User: An arginine on one strand of the target, a head-tail adaptor protein from Micrococcaceae, sits among acidic side chains of an antibody Fv. How does the Fv hold this site?

Target: MTDALHQVMVTAHVPTGATTPAPDGTPTKTRTRIDWGPCNFQPASSTEDRAGKHTVTGEYFISGPLDPRITAGSIITVAGNTYKVKAEPKHFASGILDHTEVNLLQQKG

Starting Fv: VH: QVQLQQSGAELMKPGASVKISCKATGYTFGHYDIEWVKQRPGHGLEWIGEIDIQLGIIHYNEKFKGKATFTADKSSNTAYMQLSSLTSEDSAVYYCARRVQEGLKIVYYWGQGTSVTVSS VL: DIKMTQSPSSMYASLGERVTITCKASQDIGNMLNWFQQKPGKSPKTLIYRASNLADGVPSRFSGSGSGQDYSLTISSLEYEDMGIYYCLQHYYQPPTFGSGTKLEIK

Structure prediction before any mutation:
Amino acid sequence: MTDALHQVMVTAHVPTGATTPAPDGTPTKTRTRIDWGPCNFQPASSTEDRAGKHTVTGEYFISGPLDPRITAGSIITVAGNTYKVKAEPKHFASGILDHTEVNLLQQKG
Amino acid sequence: QVQLQQSGAELMKPGASVKISCKATGYTFGHYDIEWVKQRPGHGLEWIGEIDIQLGIIHYNEKFKGKATFTADKSSNTAYMQLSSLTSEDSAVYYCARRVQEGLKIVYYWGQGTSVTVSS
Amino acid sequence: DIKMTQSPSSMYASLGERVTITCKASQDIGNMLNWFQQKPGKSPKTLIYRASNLADGVPSRFSGSGSGQDYSLTISSLEYEDMGIYYCLQHYYQPPTFGSGTKLEIK
């Protein structure tokens, strides 16, 4: 494989399904950090349409090494920007070019 | 130039609490994780946990749940770790570290450390 | 927790000597391994990230290698300023865990 397919390291904050009290007593969902990559991170689409409007959907696609730890509800950070996982990640474990694919929606930082 | 400046050494009595500060300079606070590490002679380095200040996500090593509490003040670019119910086993040097993720890099930049001594 | 077995725990070496320090992880950590140098009285400094990549400003005599469970840090020609304690860190599994350290002294 060429290095052109995996260009960034990614941090995923993956839900554990549990909560813990914060010091102020508020229930806080627990998450665990996963360092994932190298990944190919790219725009999913451009929304600049034929009407000439320059709309950025904030949708991205990321693929990386097979990692079933990455699940729906994860929060992804890449290069200081925050993204939510926009559906169930797809985990391809066929034995050939095993990988995980994730659709992302950028969050305001 | 120093990017993380920690508060000074603390001499504490058993049962007390101490709050260690970690002031960040030279970057936008809240775009990076701040991690905390304990160093005791003979015990090496232990990861205490992390805070993602932008997202408000905190993750503690189970070993330190109930011992360490993380907070942050974005207006002063300062992260804090409070250690409660101090014992002699809490005597250590405590580091904050900025974990930087940029392209293919995941590297750590460390504060100068804060020595905590708990007298018995 | 992932156990990082670091060897040797201490060593003496001569100036100009090739030095190798190893870390063995209890499971495959996917090259998510950093090497740190800590000089006396100082905080740790990143030498190597992702097993084999030299951090900015680190002399080229340092190199990292390995994969899976077995990793090495090499100093091709030891210099006086290289004395200190060296640590590996895995960050693939939570919690991140350090090797026990290798104290390197010049004889």
């Amino acid at each position: 494989m060429t290095d052109a397919l995996h260009q960034v390291m990614v941090t995923a904050h993956v839900p554990t399904g549990a909560t813990t009290p914060a010091p102020d007593g508020t229930p806080t969902k627990t998450r665990t950090r996963i360092d994932w990559g190298p990944c190919n991170f790219q725009p999913a689409s451009s929304t600049e349409d034929r009407a000439g409007k320059h709309t950025v959907t904030g949708e991205y696609f990321i693929s990386g090494p097979l990692d079933p730890r990455i699940t729906a509800g994860s929060i992804i950070t890449v290069a200081g920007n925050t993204y939510k996982v926009k559906a169930e990640p797809k985990h391809f474990a066929s034995g050939i070019l095993d990988h995980t694919e994730v659709n992302l929606l950028q969050q305001k930082g | 130039q120093v990017q993380l400046q920690q508060s000074g050494a603390e001499l504490m009595k058993p049962g007390a609490s101490v709050k260690i500060s970690c002031k960040a300079t030279g970057y936008t606070f809240g775009h990076y994780d701040i991690e905390w590490v304990k160093q005791r002679p003979g015990h090496g380095l232990e990861w205490i946990g992390e805070i993602d200040i932008q997202l408000g996500i905190i993750h503690y090593n189970e070993k330190f749940k109930g011992k360490a509490t993380f907070t942050a003040d974005k207006s002063s670019n300062t992260a804090y770790m409070q250690l409660s119910s101090l014992t002699s086993e809490d005597s250590a040097v405590y580091y904050c570290a900025r974990r930087v993720q940029e392209g293919l890099k995941i590297v750590y930049y460390w504060g100068q450390g804060t020595s905590v001594t708990v007298s018995s | 927790d992932i156990k990082m077995t670091q060897s040797p725990s201490s060593m003496y070496a001569s100036l100009g000597e090739r030095v190798t320090i190893t870390c063995k992880a209890s499971q495959d950590i996917g090259n998510m391994l950093n090497w740190f140098q800590q000089k006396p009285g100082k905080s740790p400094k990143t030498l190597i990230y992702r097993a084999s990549n030299l951090a900015d400003g680190v002399p080229s005599r340092f190199s990292g290698s390995g994969s899976g469970q077995d990793y090495s840090l090499t100093i091709s020609s030891l210099e006086y300023e290289d004395m200190g304690i060296y640590y590996c860190l895995q960050h693939y599994y939570q919690p991140p865990t350090f090797g026990s350290g290798t104290k390197l002294e010049i004889k």

Expert: Every structure and binding verdict here comes from computation, with no experiment behind it. Numbering is sequential along each chain; binder residues are marked heavy or light, and all others are the target's.

That arginine, Arg33, forms salt bridges with heavy Asp33, Glu35 and Glu50. Nearby, Asp35 pairs with heavy Arg99 and hydrogen-bonds to light His91. Heavy CDR3 lies along Gln7 to Thr11, heavy CDR2 meets His13 and Arg31, and light CDR3 reaches Arg69. Each variant is compared with the template, the best design so far.

User: Would the Fv bind better or worse after heavy E35D with light H91F, Y92F and Y93Q?

Expert: Far worse, by prediction, with no reliable pose. Shortening heavy Glu35 may pull its charge away from Arg33, and phenylalanine cannot reproduce the hydrogen bond from light His91 to Asp35. Light residues 92 and 93, both near Arg69, change too, so the cause is unresolved.

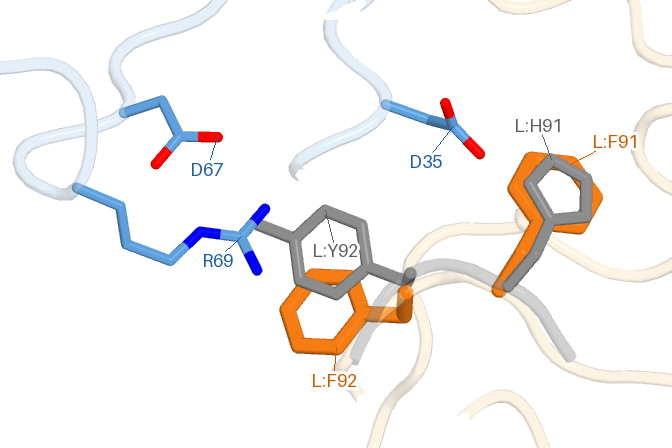
Light Y92F and H91F, overlaid on the template pose near Asp35, Asp67 and Arg69, with old side chains gray, new ones orange and target residues blue. Here and below, any dashes link polar atoms that lie close in one sampled model; the text counts only contacts that most of the models share.

User: Is light R50Y better, worse or the same?

Expert: Much worse in the prediction, which finds no dependable binding arrangement. Light Arg50 in CDR2 rests against Met9, and a rigid ring may fit there less well than a long, flexible side chain.

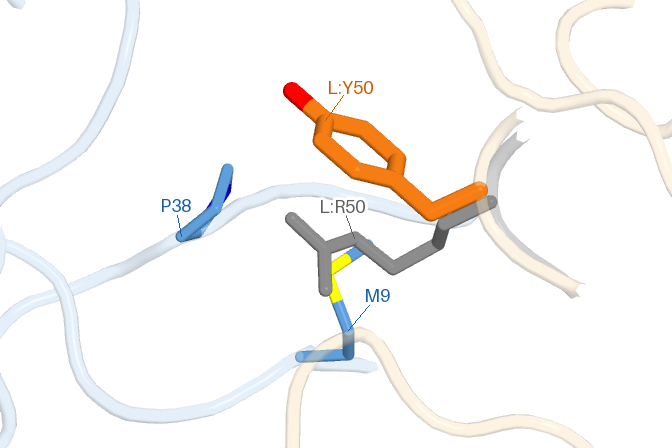
Light R50Y, overlaid on the template pose beside Met9 and Pro38.

User: Would light P96E be preferred over the template?

Expert: Yes, it is predicted to bind better and becomes the template. The CDR3 proline only grazes Arg33, whereas glutamate forms a salt bridge with it, the likely source of the gain. Light Gln94 also gains a hydrogen bond to Thr32, although heavy Glu35 loses its bridge to Arg33 and heavy Arg99 its hydrogen bond to Thr11.

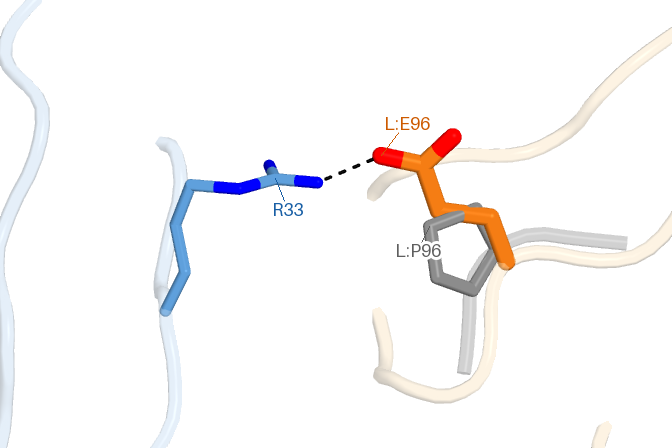
Light P96E beside Arg33.

User: Does heavy E35Y and L55R with light H91N outperform the template?

Expert: No, it is predicted to underperform badly, and its placement is uncertain. Tyrosine puts bulk in place of an acid near Arg33, arginine brings charge to the fringe by Thr77 and Thr82, and asparagine may not reach Asp35 as light His91 does. Any of these could contribute.

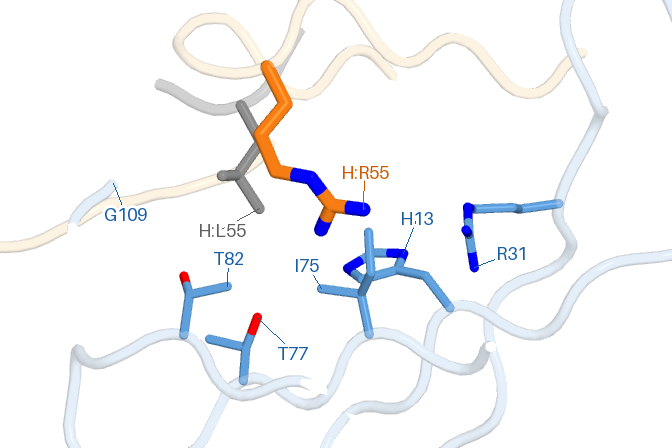
Heavy L55R, overlaid on the template pose near His13, Thr77 and Thr82.

User: With heavy E50L and R99T plus light Y93R, does the Fv become less sticky?

Expert: Yes, far less sticky as modelled, with no trustworthy pose. Two salt bridges are removed together: heavy Glu50 to Arg33 and heavy Arg99 to Asp35. That seems a likelier explanation than the new positive charge near Arg69, though nothing here separates them.

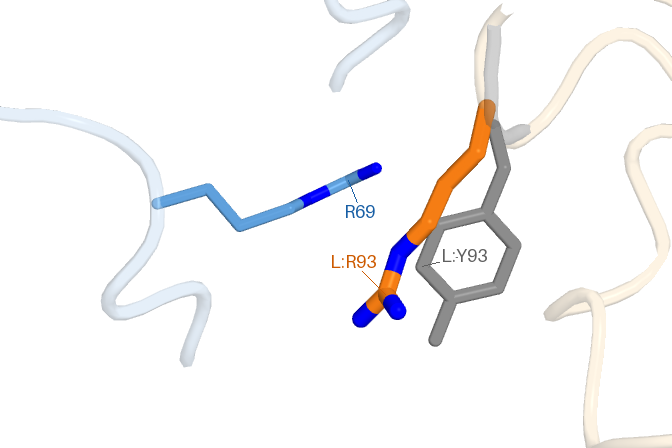
Light Y93R, overlaid on the template pose beside Arg69.

User: How does light R50Y affect the bound state now that the template has light Glu96?

Expert: It is predicted to destabilise it, though this time a pose emerges. Tyrosine still lies against Met9, but heavy CDR3 loosens: heavy Gln101 loses its bond to the Met9 backbone, heavy Ile106 leaves Met9, and heavy Leu104 leaves Pro38. New contacts with Arg31 and Asp35 apparently fail to compensate. The ring may disturb the neighbouring loop.

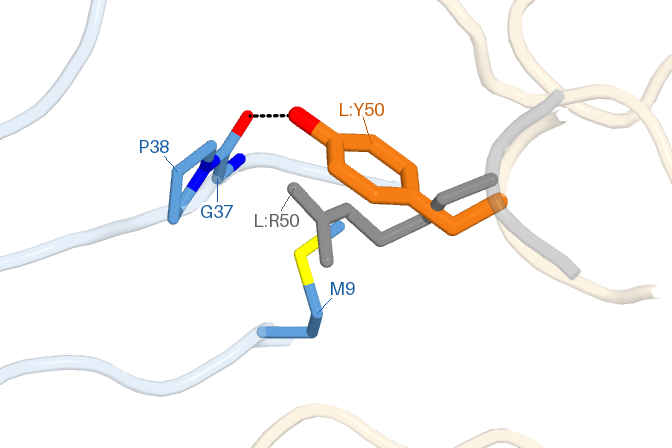
Light R50Y beside Met9, Gly37 and Pro38.

User: Is binding better or worse after heavy Q101V and L104K with light Y92W?

Expert: Better, the prediction says, so all three replacements enter the template. Valine gives up the glutamine's hydrogen bonds to Met9 and Thr11 but still packs against Met9. Lysine largely abandons the leucine's contacts with Gln7, Val8 and Pro38, while light Arg50 picks up Pro38. Tryptophan keeps the backbone hydrogen bond and packing at Arg69. Its broader ring may suit that arginine, but the contacts do not clearly explain the gain.

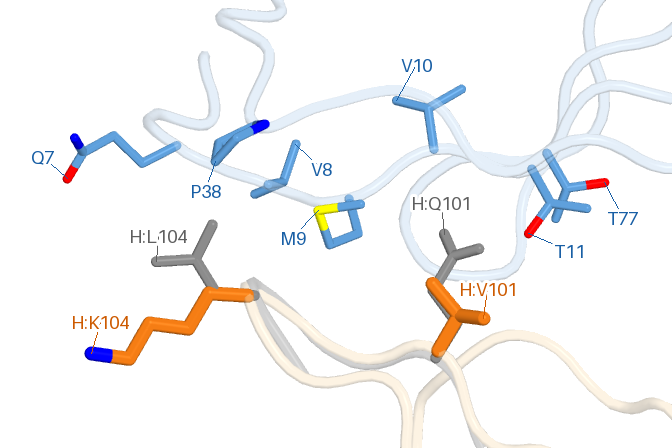
Heavy Q101V and L104K beside Gln7 to Thr11 and Pro38.

User: Are heavy G30D, I57M and R99K together better, worse or the same?

Expert: Far worse by prediction, without a credible pose. Lysine keeps the charge of heavy Arg99 but lacks the flat guanidinium group that may help it bridge to Asp35 while lying against Arg33. The replacements near Gly80 and His13 could also matter.

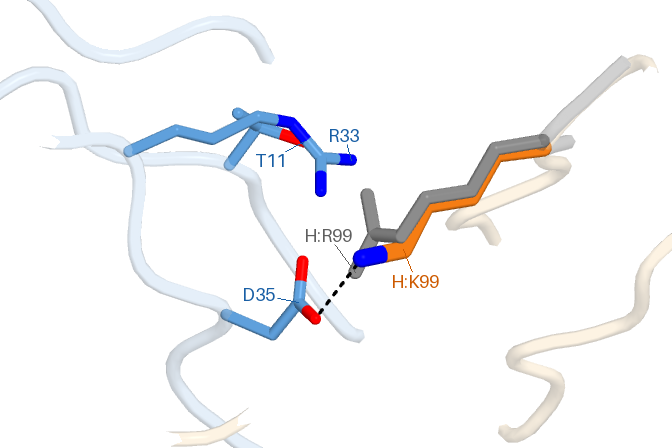
Heavy R99K near Thr11, Arg33 and Asp35.

User: Would heavy G30L, I57L and K104L with light Q94R be preferred?

Expert: No, the template is predicted to bind better. Heavy Leu104 recovers Gln7, Val8 and Pro38, heavy Leu57 keeps His13, and heavy Leu30 makes no lasting contact. Light Arg94, however, loses the glutamine's hydrogen bonds to Thr32 and the Arg33 backbone and sets a positive charge beside Arg33. Repulsion is a plausible cause.

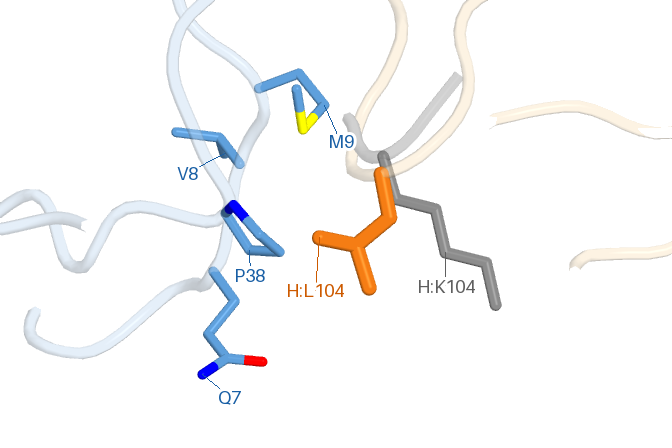
Heavy K104L beside Gln7, Val8, Met9 and Pro38.

User: Does heavy G30I, D52N and G103E with light E96R outperform the template?

Expert: No, it is expected to fall far short, with no settled pose. Reversing the charge of light Glu96 turns a salt bridge with Arg33 into probable repulsion. Heavy Gly103, which pairs backbone to backbone with Met9, also gains an acid, and the other two replacements lie at the margins near Gly80 and His13.

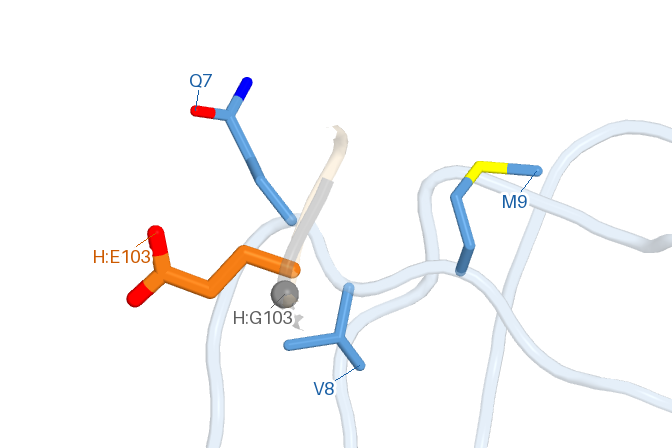
Heavy G103E, overlaid on the template pose beside Gln7, Val8 and Met9.

User: Does heavy G30R make the Fv less sticky?

Expert: No, it is predicted to be about equally sticky, so the template stays. The CDR1 glycine just brushes Gly80, and arginine rests against Ala79. This edge seems to have room for a large side chain without rewarding it.

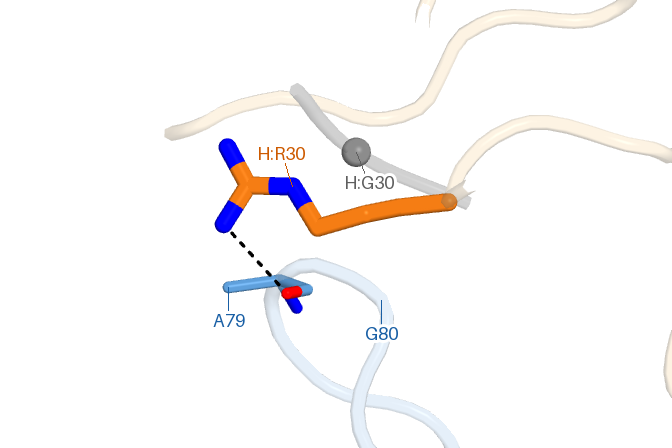
Heavy G30R beside Ala79 and Gly80, with the old binder overlaid on the new pose.

User: What do heavy F29I, G103F and K104F with light Y93R do to the bound state?

Expert: They leave its predicted stability about the same and are not kept. Heavy Phe103 preserves the backbone bond to Met9, so that bond does not require glycine, and heavy Phe104 adds one to Gln7. Light Arg93 trades packing on Arg69 for a nearby like charge, while heavy residue 29 stays off the target. Gains and losses may cancel.

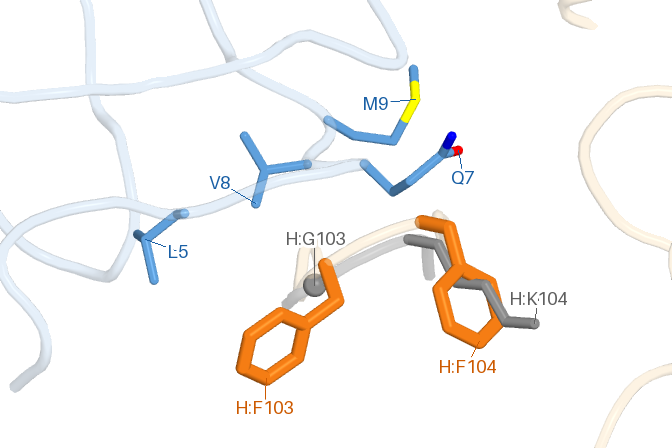
Heavy G103F and K104F beside Leu5, Gln7, Val8 and Met9.

User: Is binding better or worse after heavy H31Y and I106P with light W92Y?

Expert: Far worse, apparently, as no convincing complex is predicted. Heavy Ile106 packs against Met9 and Asp35, and proline could both remove that packing and bend CDR3. Heavy His31 on Thr77 changes too. Tyrosine at light 92 already contacts Arg69 in earlier templates, making it a weaker suspect.

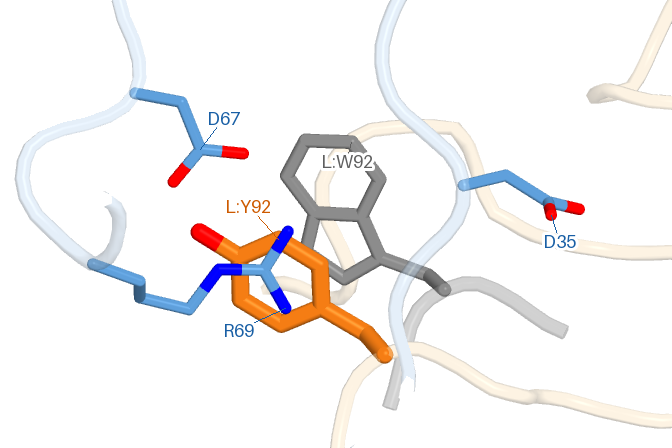
Light W92Y near Asp35, Asp67 and Arg69.

User: Is heavy I57F, R99E and K105R with light Y93M better, worse or the same?

Expert: Much worse in the model, which cannot place it reliably. An acid at heavy 99 might seem to suit Arg33, but it forfeits the salt bridge to Asp35 and would probably repel that aspartate. The accompanying replacements near His13, Met9 and Arg69 prevent firm attribution.

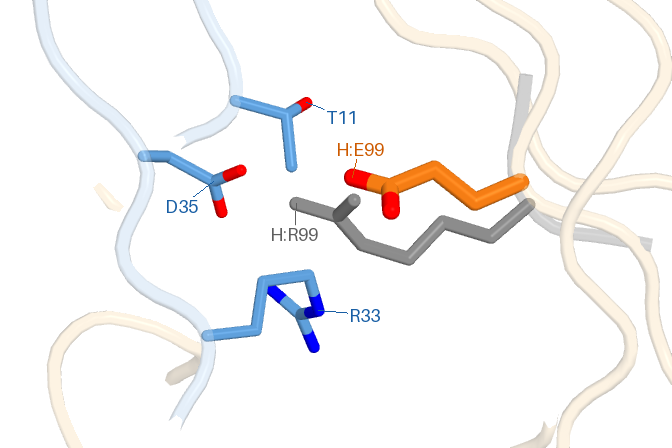
Heavy R99E, overlaid on the template pose near Thr11, Arg33 and Asp35.

User: Would heavy I57Y alone be preferred?

Expert: No, neither it nor the template is predicted to bind clearly better, so it is set aside. Tyrosine keeps the His13 contact and adds packing and a hydrogen bond with Arg31, while heavy Glu35 regains its bridge to Arg33. These extra contacts bring no evident benefit.

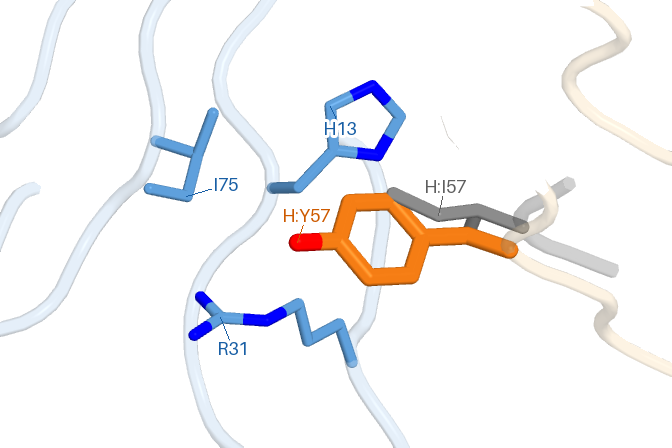
Heavy I57Y beside His13, Arg31 and Ile75.

User: Does heavy G30S, D33F and R99F with light M32W outperform the template?

Expert: No, its predicted binding is far poorer and its pose undetermined. The phenylalanines remove the salt bridges from heavy Asp33 to Arg33 and heavy Arg99 to Asp35. Tryptophan may also crowd the spot where light Met32 meets Met9 and Asp35. This charged centre seems ill suited to so much aromatic bulk.

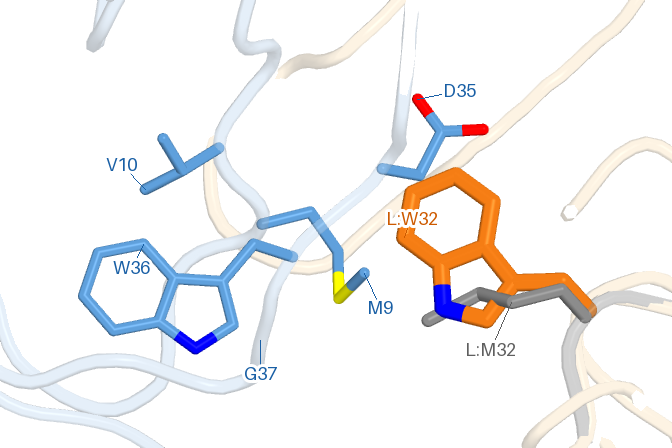
Light M32W, overlaid on the template pose near Met9, Asp35 and Trp36.

User: Do heavy H31T and R99Q with light Q94D make the Fv less sticky?

Expert: Yes, far less by prediction, with no dependable pose. Aspartate offers Arg33 another acid but may not reach the hydrogen-bond partners of light Gln94, and threonine shrinks the side chain facing Thr77. Once more, heavy Arg99 is gone, and neutral glutamine cannot form its salt bridge to Asp35.

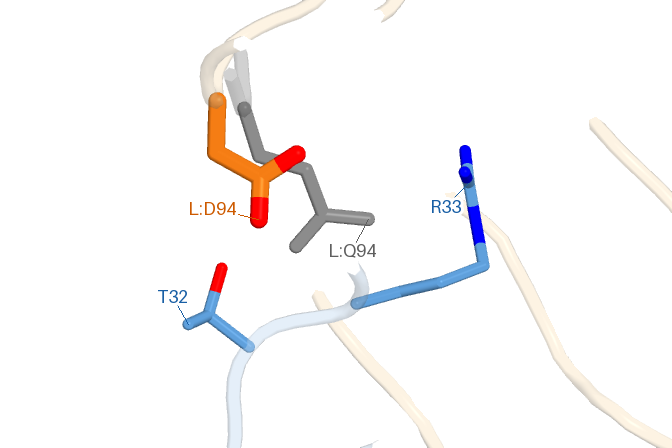
Light Q94D, overlaid on the template pose beside Thr32 and Arg33.

User: How do heavy D52V and I57Y with light M32L and Q94L affect the bound state?

Expert: They are predicted to stabilise it, and all are kept. Valine packs against His13, which the aspartate scarcely reaches, and tyrosine again engages His13 and Arg31. Light Leu32 retains Asp35 but leaves Met9, and light Leu94 lies against Arg33 without the glutamine's hydrogen bonds. Heavy Gln54 gains bonds to Gly80 and Thr82, and heavy Glu35 bridges to Arg33. Since I57Y alone is neutral, the gain probably needs at least one of the other replacements.

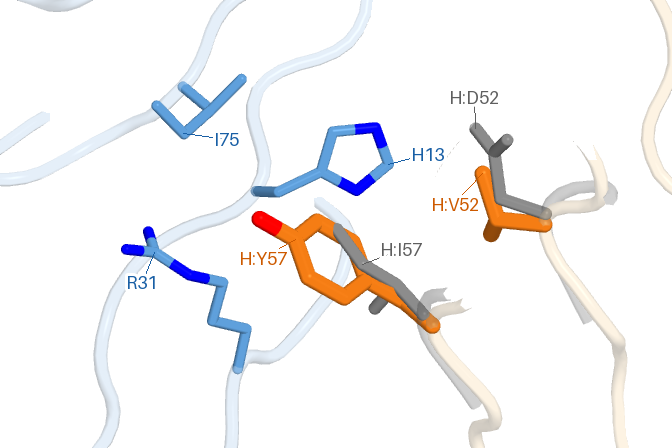
Heavy I57Y and D52V beside His13, Arg31 and Ile75.

User: Which design is best overall?

Expert: This last one, predicted to bind far better than the start, with a confidently modelled interface. It carries heavy D52V, I57Y, Q101V and L104K, and light M32L, Y92W, Q94L and P96E.

Final Fv: VH: QVQLQQSGAELMKPGASVKISCKATGYTFGHYDIEWVKQRPGHGLEWIGEIVIQLGYIHYNEKFKGKATFTADKSSNTAYMQLSSLTSEDSAVYYCARRVVEGKKIVYYWGQGTSVTVSS VL: DIKMTQSPSSMYASLGERVTITCKASQDIGNLLNWFQQKPGKSPKTLIYRASNLADGVPSRFSGSGSGQDYSLTISSLEYEDMGIYYCLQHWYLPETFGSGTKLEIK

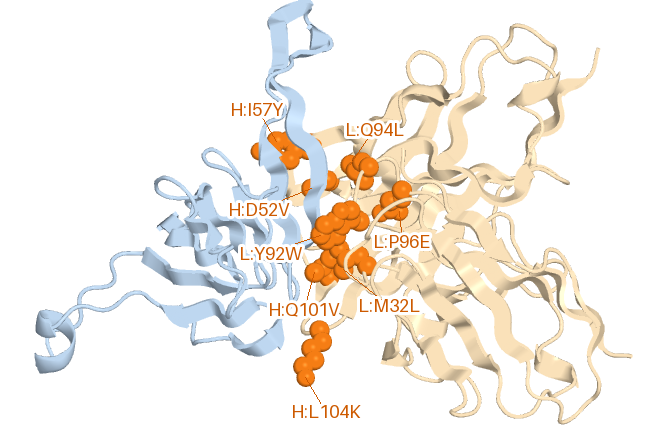
The final complex, with the target pale blue, the binder pale orange and side chains that differ from the start as orange spheres.

User: What does this target want from a binder?

Expert: The predictions favor acids around Arg33, at heavy 35 and 50 and light 96, the last being the only gain traced to a single replacement. For Asp35 they favor heavy Arg99 and light His91. Every variant replacing either fares far worse, though always with other changes present.

Around that centre, they favor nonpolar packing on Met9 from heavy Val101 and Ile106, a backbone bond from heavy 103, and light Arg50 alongside. Heavy Val52, Leu55 and Tyr57 cover His13, light Leu94 flanks Arg33, and aromatics at light 92 and 93 meet Arg69. Heavy 30 and 104 appear more forgiving.

They disfavor tyrosine at light 50 and, less certainly, new positive charge beside Arg33, aromatic bulk in the charged centre and proline at heavy 106. Added contacts alone do not guarantee better predicted binding.